# Swap by swap: a minibinder for lumazine synthase

Our target is 6,7-dimethyl-8-ribityllumazine synthase.

Target sequence: MAKLGFVVSEFNRDITYQMELLGREHAQFLGADVAAVVYVPGVFDMPIAVKKMLCREDIDAVVTIGCVIQGETAHDEVVVNHAARKLMDLSLECNKPVTLGITGPKMSRADAQKRVDYSKRAVEAAVKLLQRLGGD

Starting binder sequence: MTEEEKEELYLSFQEKFVEEFKKRYEESGGKESIAGSMQKTLDRFLDSVEDFLEDNPDLSDEDKEEITDELTRKVNRKIFEAKDELEQ

The predicted pose of the binder on its target:
């Protein structure tokens, strides 16, 4: 049974609570266990939480869940891109999947609301990676 | 649009979609999860926001954006509270 850790951003919580619920339900449907959930203030705060979670022996993969609504500054986009890059680095360093259930940046709130199922896709990707790459 | 009109709109949408969410879940007879009923209700909510904006083309872009954001936040919060009640 795959054991997943969720790292959930509290920024735009009106969206991310839905994403978390859908992700948890999809994990249950796939026969995976959500063994831990950690909440962080925003997407750029995910790397430290993900690193800590990947170090746990009882966590096989981490699913990140977040929502970034479009702003006018490129700074938010740059920060989100750097966070995602670091998450990929952590996945490779710890030899465990880290998947992205993050809407945005370039989205309105209405666009993000339409895409709350990104969490399901991230959960499914984590489970599939464990099945296809695991057992070595 | 006056602040009083906005507040009446927000309360109206909150009441309508909380009731639709509860009704959809209850009428599913256990065939639809709470999360599924929530997602379908919120899809219909977005359609209703689009309809409202189309019916009120004279609203400024600033008002349209504010109304959409406030409706989404307030309805999402009420749906979350209703979800907690249904799970008890």
């Amino acid at each position: 049974m795959a054991k997943l850790g969720f790292v959930v951003s509290e920024f735009n919580r009106d969206i991310t609570y839905q994403m978390e619920l859908l992700g948890r339900e999809h994990a249950q449907f796939l026969g995976a266990d959500v063994a831990a959930v950690v909440y962080v203030p925003g997407v750029f705060d995910m790397p430290i939480a993900v690193k800590k979670m990947l170090c746990r022996e009882d966590i096989d993969a981490v699913v990140t869940i977040g929502c970034v609504i479009q702003g006018e500054t490129a700074h938010d986009e740059v920060v989100v891109n750097h966070a995602a890059r670091k998450l990929m680095d952590l996945s490779l360093e710890c030899n465990k999947p880290v998947t992205l259930g993050i809407t945005g940046p370039k989205m309105s709130r209405a666009d993000a609301q339409k895409r709350v199922d990104y969490s399901k896709r991230a959960v499914e990707a984590a489970v599939k990676l464990l099945q296809r790459l695991g057992g070595d | 649009m006056t602040e009083e009109e906005k507040e009446e709109l927000y309360l109206s949408f909150q009441e309508k979609f909380v009731e639709e969410f509860k009704k959809r879940y209850e009428e599913s007879g256990g065939k639809e999860s709470i999360a599924g009923s929530m997602q379908k209700t919120l899809d219909r909510f977005l359609d209703s926001v689009e309809d409202f904006l189309e019916d009120n083309p004279d609203l400024s872009d600033e008002d349209k954006e504010e109304i959409t954001d406030e409706l989404t936040r307030k309805v999402n919060r009420k749906i979350f509270e209703a979800k907690d009640e249904l799970e008890q």

Nothing here rests on a binding experiment: every structure and every outcome is a prediction.

## 1. T72V

We begin with T72V, in the binder's third helix, and predicted binding is stronger than for the starting design. Threonine rests against the target's R109, and so does valine. The two have nearly the same shape, but valine has a methyl where threonine has a hydroxyl, which probably suits the hydrocarbon stretch of the arginine. This variant becomes the parent sequence, our name for the best design so far, on which the next swaps are made.

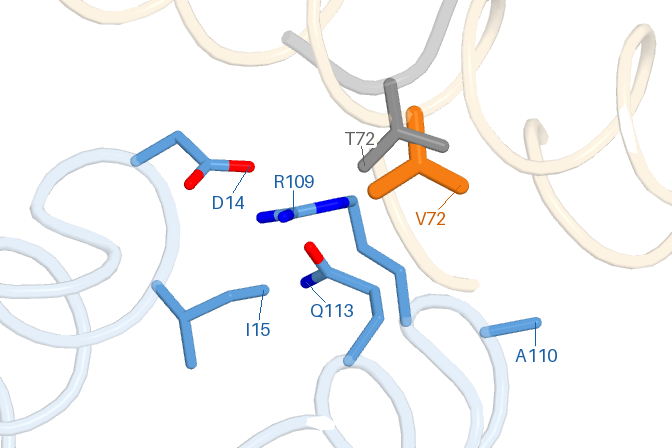
T72V near target D14, I15, R109, A110 and Q113, with the old side chain in gray, the new one in orange and target residues in blue. These views use one predicted model apiece and draw its polar contacts as dashes; the discussion ignores those that don't recur across predictions.

## 2. Q39M, T68S and N76T

Now take Q39M in helix 2, with T68S and N76T in helix 3. This variant scores far below the parent sequence. Beforehand, binder Q39 lies against target L22, binder T68 grazes target A110, and binder N76 hydrogen-bonds to target D14, Q18 and Q113. Afterwards, the binder cannot be placed reliably. Disrupting the asparagine's bonds is a plausible cause, but we cannot separate the three swaps.

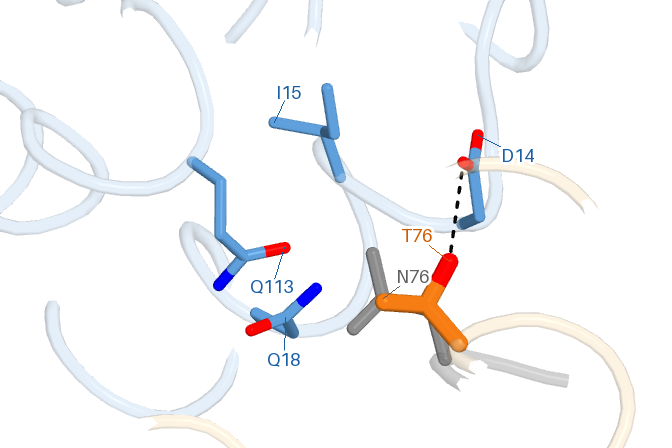
N76T with target D14, I15, Q18 and Q113.

## 3. V72A

Back at position 72, V72A makes predicted binding far weaker. Valine leans on the target's R109, whereas the alanine variant yields no trustworthy bound structure. Both residues are nonpolar, so the position seems to need bulk too: a lone methyl probably leaves a gap.

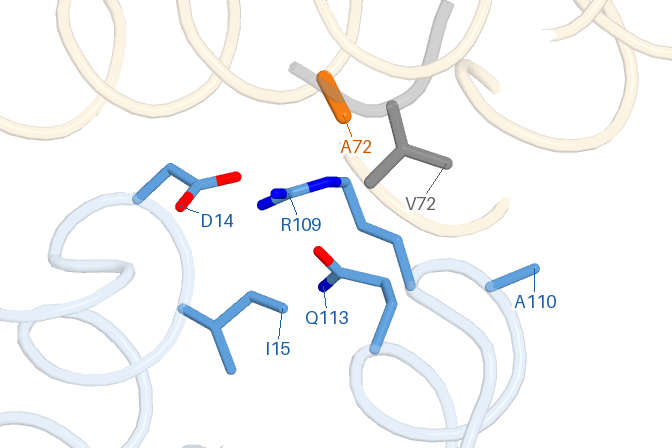
V72A among target D14, I15, R109, A110 and Q113.

## 4. T68E and R77F

Next come T68E and R77F, both in helix 3, and together they give a better predicted binder. Where threonine only skims the target's A110, the longer glutamate settles against it. Position 77 has no lasting target contact with either side chain.

Elsewhere, binder Q39 gains a hydrogen bond to target Q18, binder V72 reaches target A110, and binder R73 no longer holds its positive charge close to target R109. The binder may simply be seated better, though neither swap can claim the credit alone. We carry both forward.

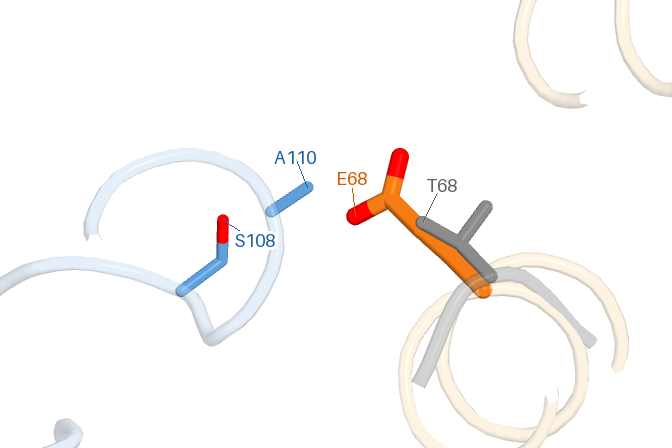
T68E beside target S108 and A110.

## 5. D58E

What about D58E, in a binder loop? Predicted binding is essentially unchanged. Neither acid keeps up any contact with the target, so the extra methylene presumably has little to act on. The parent sequence keeps D58.

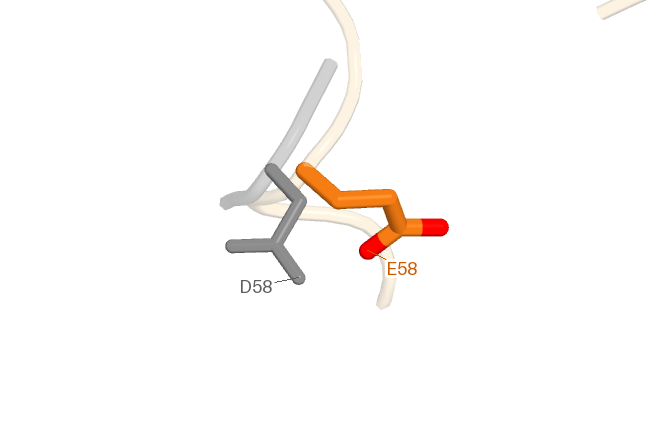
D58E, with no target residue near enough to be drawn.

## 6. N76S

With N76S, in helix 3, we get a far poorer predicted binder. Serine still hydrogen-bonds to the target's Q18 and Q113, but it loses the asparagine's hydrogen bond and close fit with target D14. Binder Q39 also gives up its bond to target Q18, while binder L42 moves against target Q113. Being polar is apparently not enough here. The longer amide, which can both donate and accept hydrogen bonds, seems to span this site as a short hydroxyl side chain cannot.

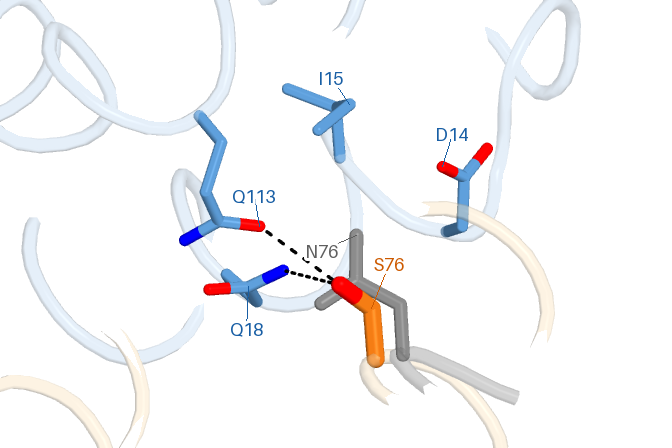
N76S facing target D14, I15, Q18 and Q113.

## 7. A35L, L46I and E50Q

Let's turn to helix 2, with A35L, L46I and E50Q. The variant is superior by the score. At binder position 35, alanine meets only target L21, while leucine extends across L21, L22 and E25. Isoleucine at 46 keeps the same target partners, A110, Q113 and K114. Glutamine at 50 reduces a salt bridge with target K114 to a glancing contact.

The rest of the interface adjusts. Binder E68 gains a hydrogen bond to target S108, and binder F80 now lies against target D14 and Q18. Meanwhile, binder S33 loses its bond to target E25, and binder M38 comes away from target Q18 and L21. Burying the target's leucines more fully is an attractive explanation, but no variant isolates A35L. All three swaps join the parent sequence.

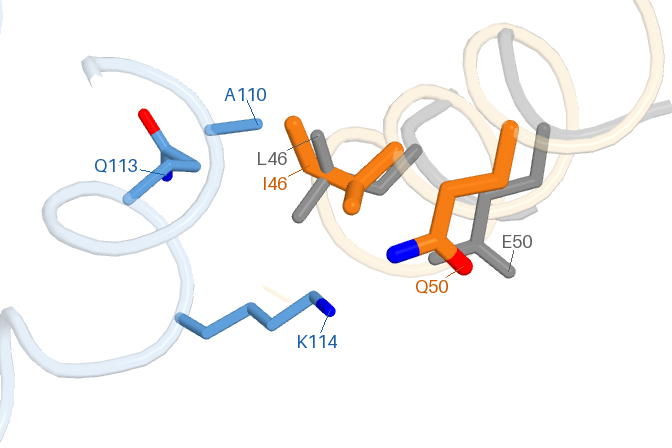
L46I and E50Q with target A110, Q113 and K114.

## 8. V72D

V72D puts an acid in helix 3, and predicted binding is far weaker. Valine nestles against the target's R109 and A110; with aspartate, there is no dependable placement to inspect. You might expect an acid to pair with that arginine. More likely, the cost of taking a charge out of water dominates, which fits the preference for valine over threonine.

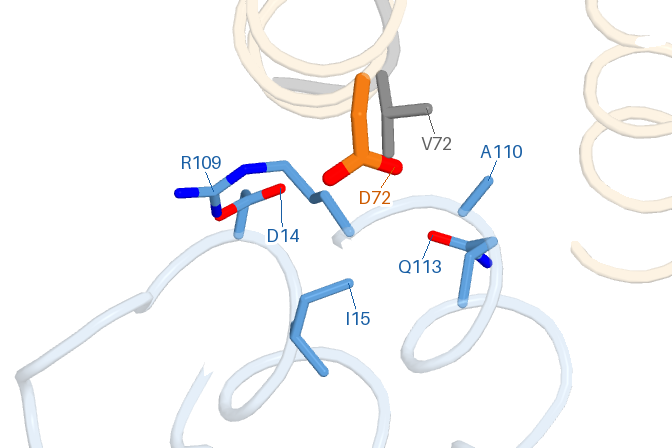
The V72D variant laid onto the parent sequence's pose, with target D14, I15, R109, A110 and Q113.

## 9. S33P

The loop swap S33P scores about level with the parent sequence. By now the binder's serine only brushes target E25, and proline makes no persistent contact. There appears to be little to lose here, and we stay with serine.

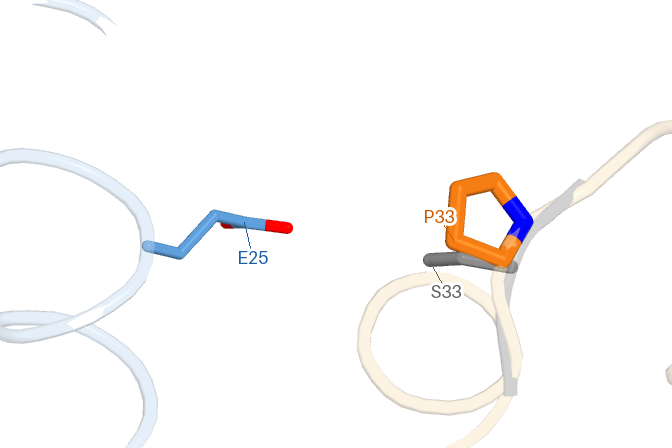
S33P near target E25.

## 10. I46V, R73F and D84N

Combine I46V in helix 2 with R73F and D84N in helix 3, and the result is inferior by the score. The smaller valine holds on to target Q113 and K114 but no longer reaches A110. Phenylalanine at 73 lies against target D14 and R109, just as arginine does, and position 84 loses a faint contact with target Y17. Binder F80 also slips off target D14 and Q18. Looser packing could account for the decline, although we cannot pin it on one swap.

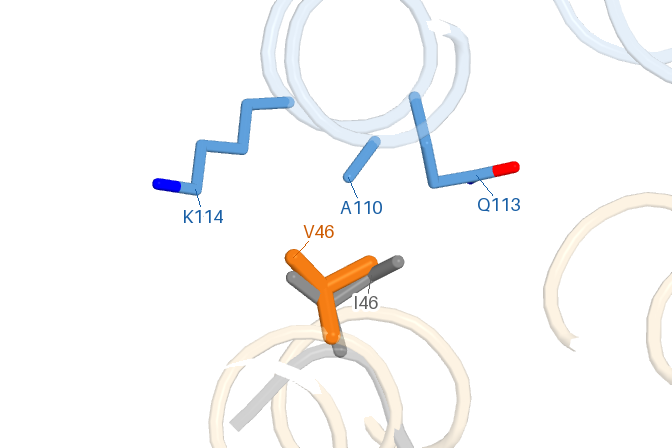
I46V beside target A110, Q113 and K114.

## 11. R73K

On its own, R73K in helix 3 leaves predicted binding about where it was. Lysine, like arginine, runs alongside the target's D14 and R109, though its charge comes close to that of R109. One long, basic side chain seems able to stand in for the other. The parent sequence retains arginine.

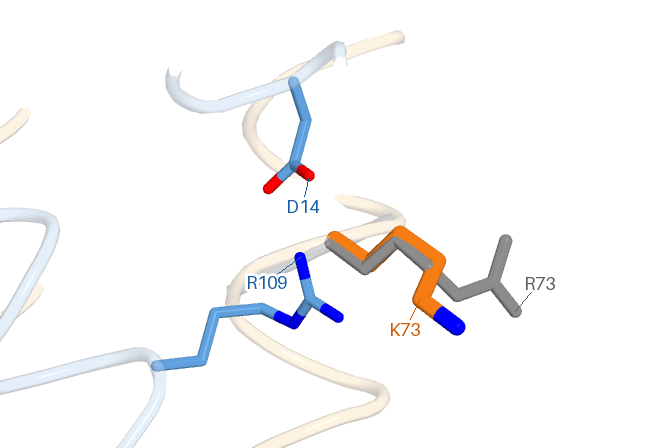
R73K with target D14 and R109.

## 12. E68D, D69S and R73E

Here helix 3 receives E68D, D69S and R73E, and the variant is a far poorer predicted binder. Position 68 exchanges its hydrogen bond to target S108 and its fit against A110 for hydrogen bonds to the backbone of target R109 and A110. At 69, aspartate rests on target R109 and forms a salt bridge with it, while serine offers only a hydrogen bond. Glutamate at 73 keeps the contacts with target D14 and R109.

Notice that new hydrogen bonds need not mean a gain. They may be poor compensation for the lost charge pair and packing, though the swaps are only tested together.

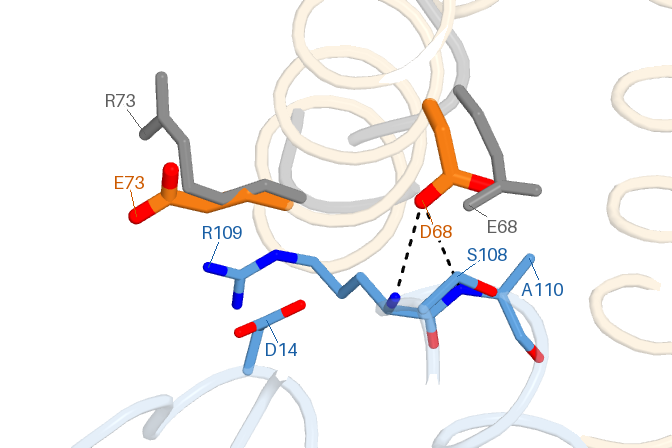
E68D and R73E around target D14, S108, R109 and A110.

## 13. L42V and F77I

Predicted binding is weaker when L42V in helix 2 is paired with F77I in helix 3. Leucine at 42 only grazes target Q18 and Q113, and valine actually sits more firmly on Q113. However, binder F77, which in the current parent sequence rests on target D14, gives way to an isoleucine that hardly reaches it. Binder I46 also loses target A110. These losses may outweigh the gain, and either swap could be responsible.

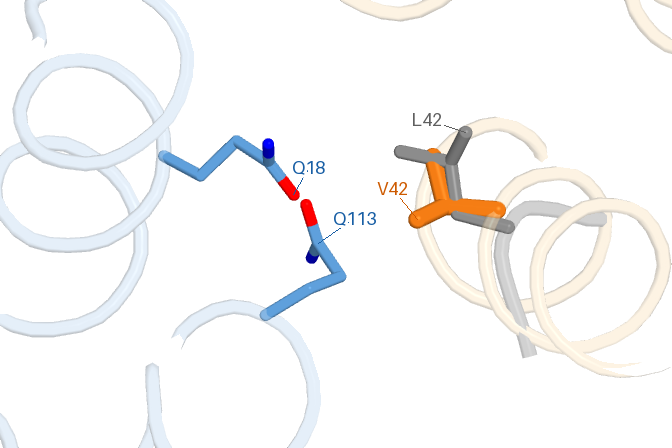
L42V near target Q18 and Q113.

## 14. R73K and K83I

R73K returns, now with K83I farther along helix 3, and the pair scores below the parent sequence. Lysine at 73 behaves as before. At 83, lysine hydrogen-bonds to target Y17 and lies across target L21, and isoleucine maintains neither contact. Target Q18 also loses its bond to binder Q39 while gaining contact with binder M38.

Since R73K alone makes little difference, K83I is the likely cause. The position seems to use both the reach of lysine and its polar tip.

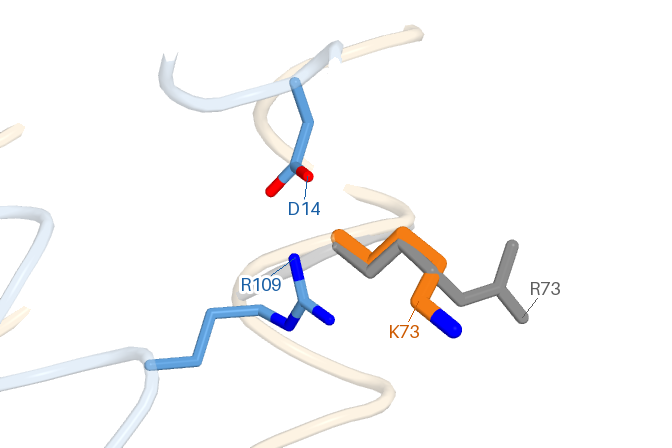
R73K in this paired variant, beside target D14 and R109.

## 15. S33R

We revisit the binder's loop with S33R, and the score is much the same. Serine scarcely meets target E25, whereas arginine lies against it and forms a salt bridge. At the same time, binder K83 loses its hydrogen bond to target Y17. Perhaps the changes cancel, or perhaps a salt bridge from this loop is worth little. The swap is not kept.

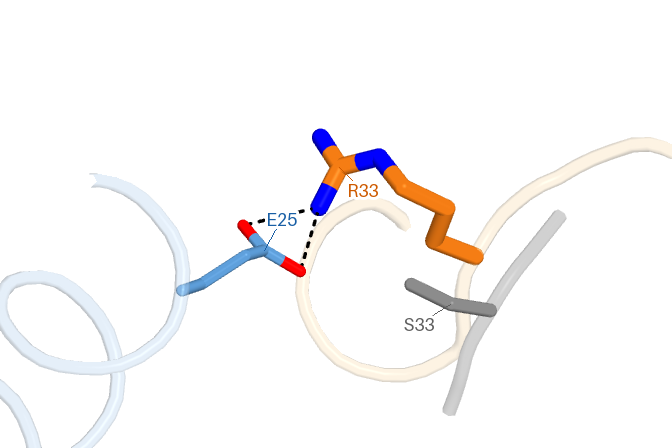
S33R alongside target E25.

## 16. D84Y

Near the end of helix 3, D84Y gives a comparable predicted binder. Aspartate has only a marginal contact with target Y17, and tyrosine, for all its size, finds no regular partner. This position probably lies outside the working interface, and D84 stays.

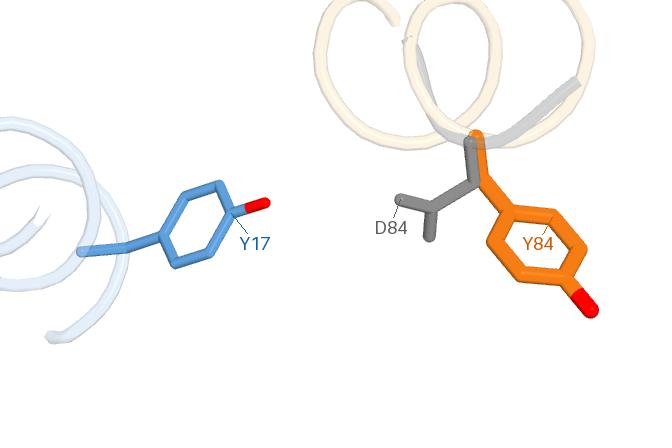
D84Y near target Y17.

## 17. E68R and R73Q

Now change the charges on helix 3 with E68R and R73Q. Predicted binding is weaker. Arginine at 68 still meets target A110 but lacks glutamate's hydrogen bond to target S108. Glutamine at 73 keeps target D14 and loses R109. Either loss might matter, as might adding a positive charge at 68, in the neighbourhood of the target's arginine.

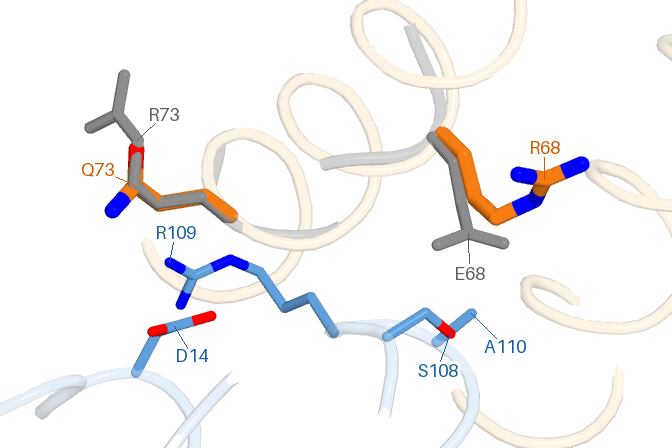
E68R and R73Q with target D14, S108, R109 and A110.

## 18. E68M and F80Y

The variant with E68M and F80Y, again in helix 3, is far inferior by the score. Methionine preserves the contact with target A110 but not the bond to S108. At 80, phenylalanine fits against target D14, Y17 and Q18; tyrosine keeps that fit only with Y17 and hydrogen-bonds to the backbone of D14.

Further off, binder K83 loses its bond to target Y17, binder R73 brings its charge near target R109, and binder D47 gains a salt bridge with target K114. The added hydroxyl may push the ring out of place, but we cannot disentangle that from the change at 68.

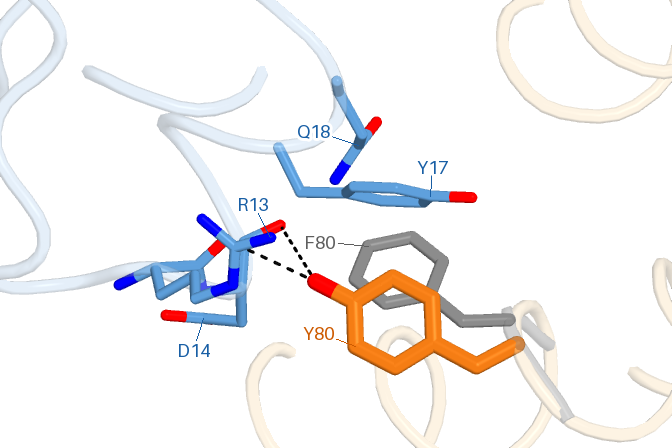
F80Y among target R13, D14, Y17 and Q18.

## What this target wants from a binder

The best design overall is variant 7, which carries A35L, L46I, E50Q, T68E, T72V and R77F. Its predicted binding is far stronger than that of the starting design, and its interface is modelled with confidence.

Final binder sequence: MTEEEKEELYLSFQEKFVEEFKKRYEESGGKESILGSMQKTLDRFIDSVQDFLEDNPDLSDEDKEEIEDELVRKVNFKIFEAKDELEQ

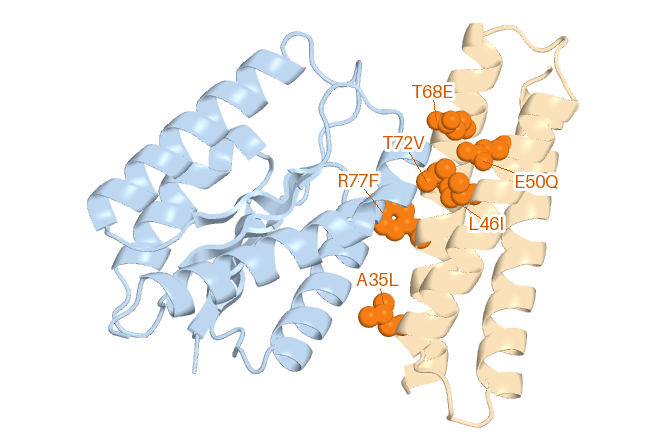
The whole final complex, with the target in pale blue, the binder in pale orange and side chains that differ from the start as orange spheres.

So what should you take away? The clearest lessons come from single swaps in binder helix 3. The predictions favor a branched, nonpolar valine at 72, against target R109 and A110, and an asparagine at 76 linking target D14, Q18 and Q113. They strongly disfavor alanine or aspartate at 72, and serine at 76.

The other preferences come from combined swaps and are less certain. On helix 3, the predictions favor glutamate at 68 for target S108, aspartate at 69 for target R109, phenylalanines at 77 and 80 around target D14, and lysine at 83 for target Y17 and L21. On helix 2, they favor leucine at 35 over target L21 and L22, glutamine at 39 for target Q18, and a hydrophobic side chain at 46 large enough to reach target A110. Binder position 73 accepts arginine or lysine, and the single swaps at 33, 58 and 84 change little.

For strong predicted binding, then, keep the nonpolar contacts filled and the polar side chains long enough to reach their partners, and avoid trading a close fit for an extra hydrogen bond or charge pair.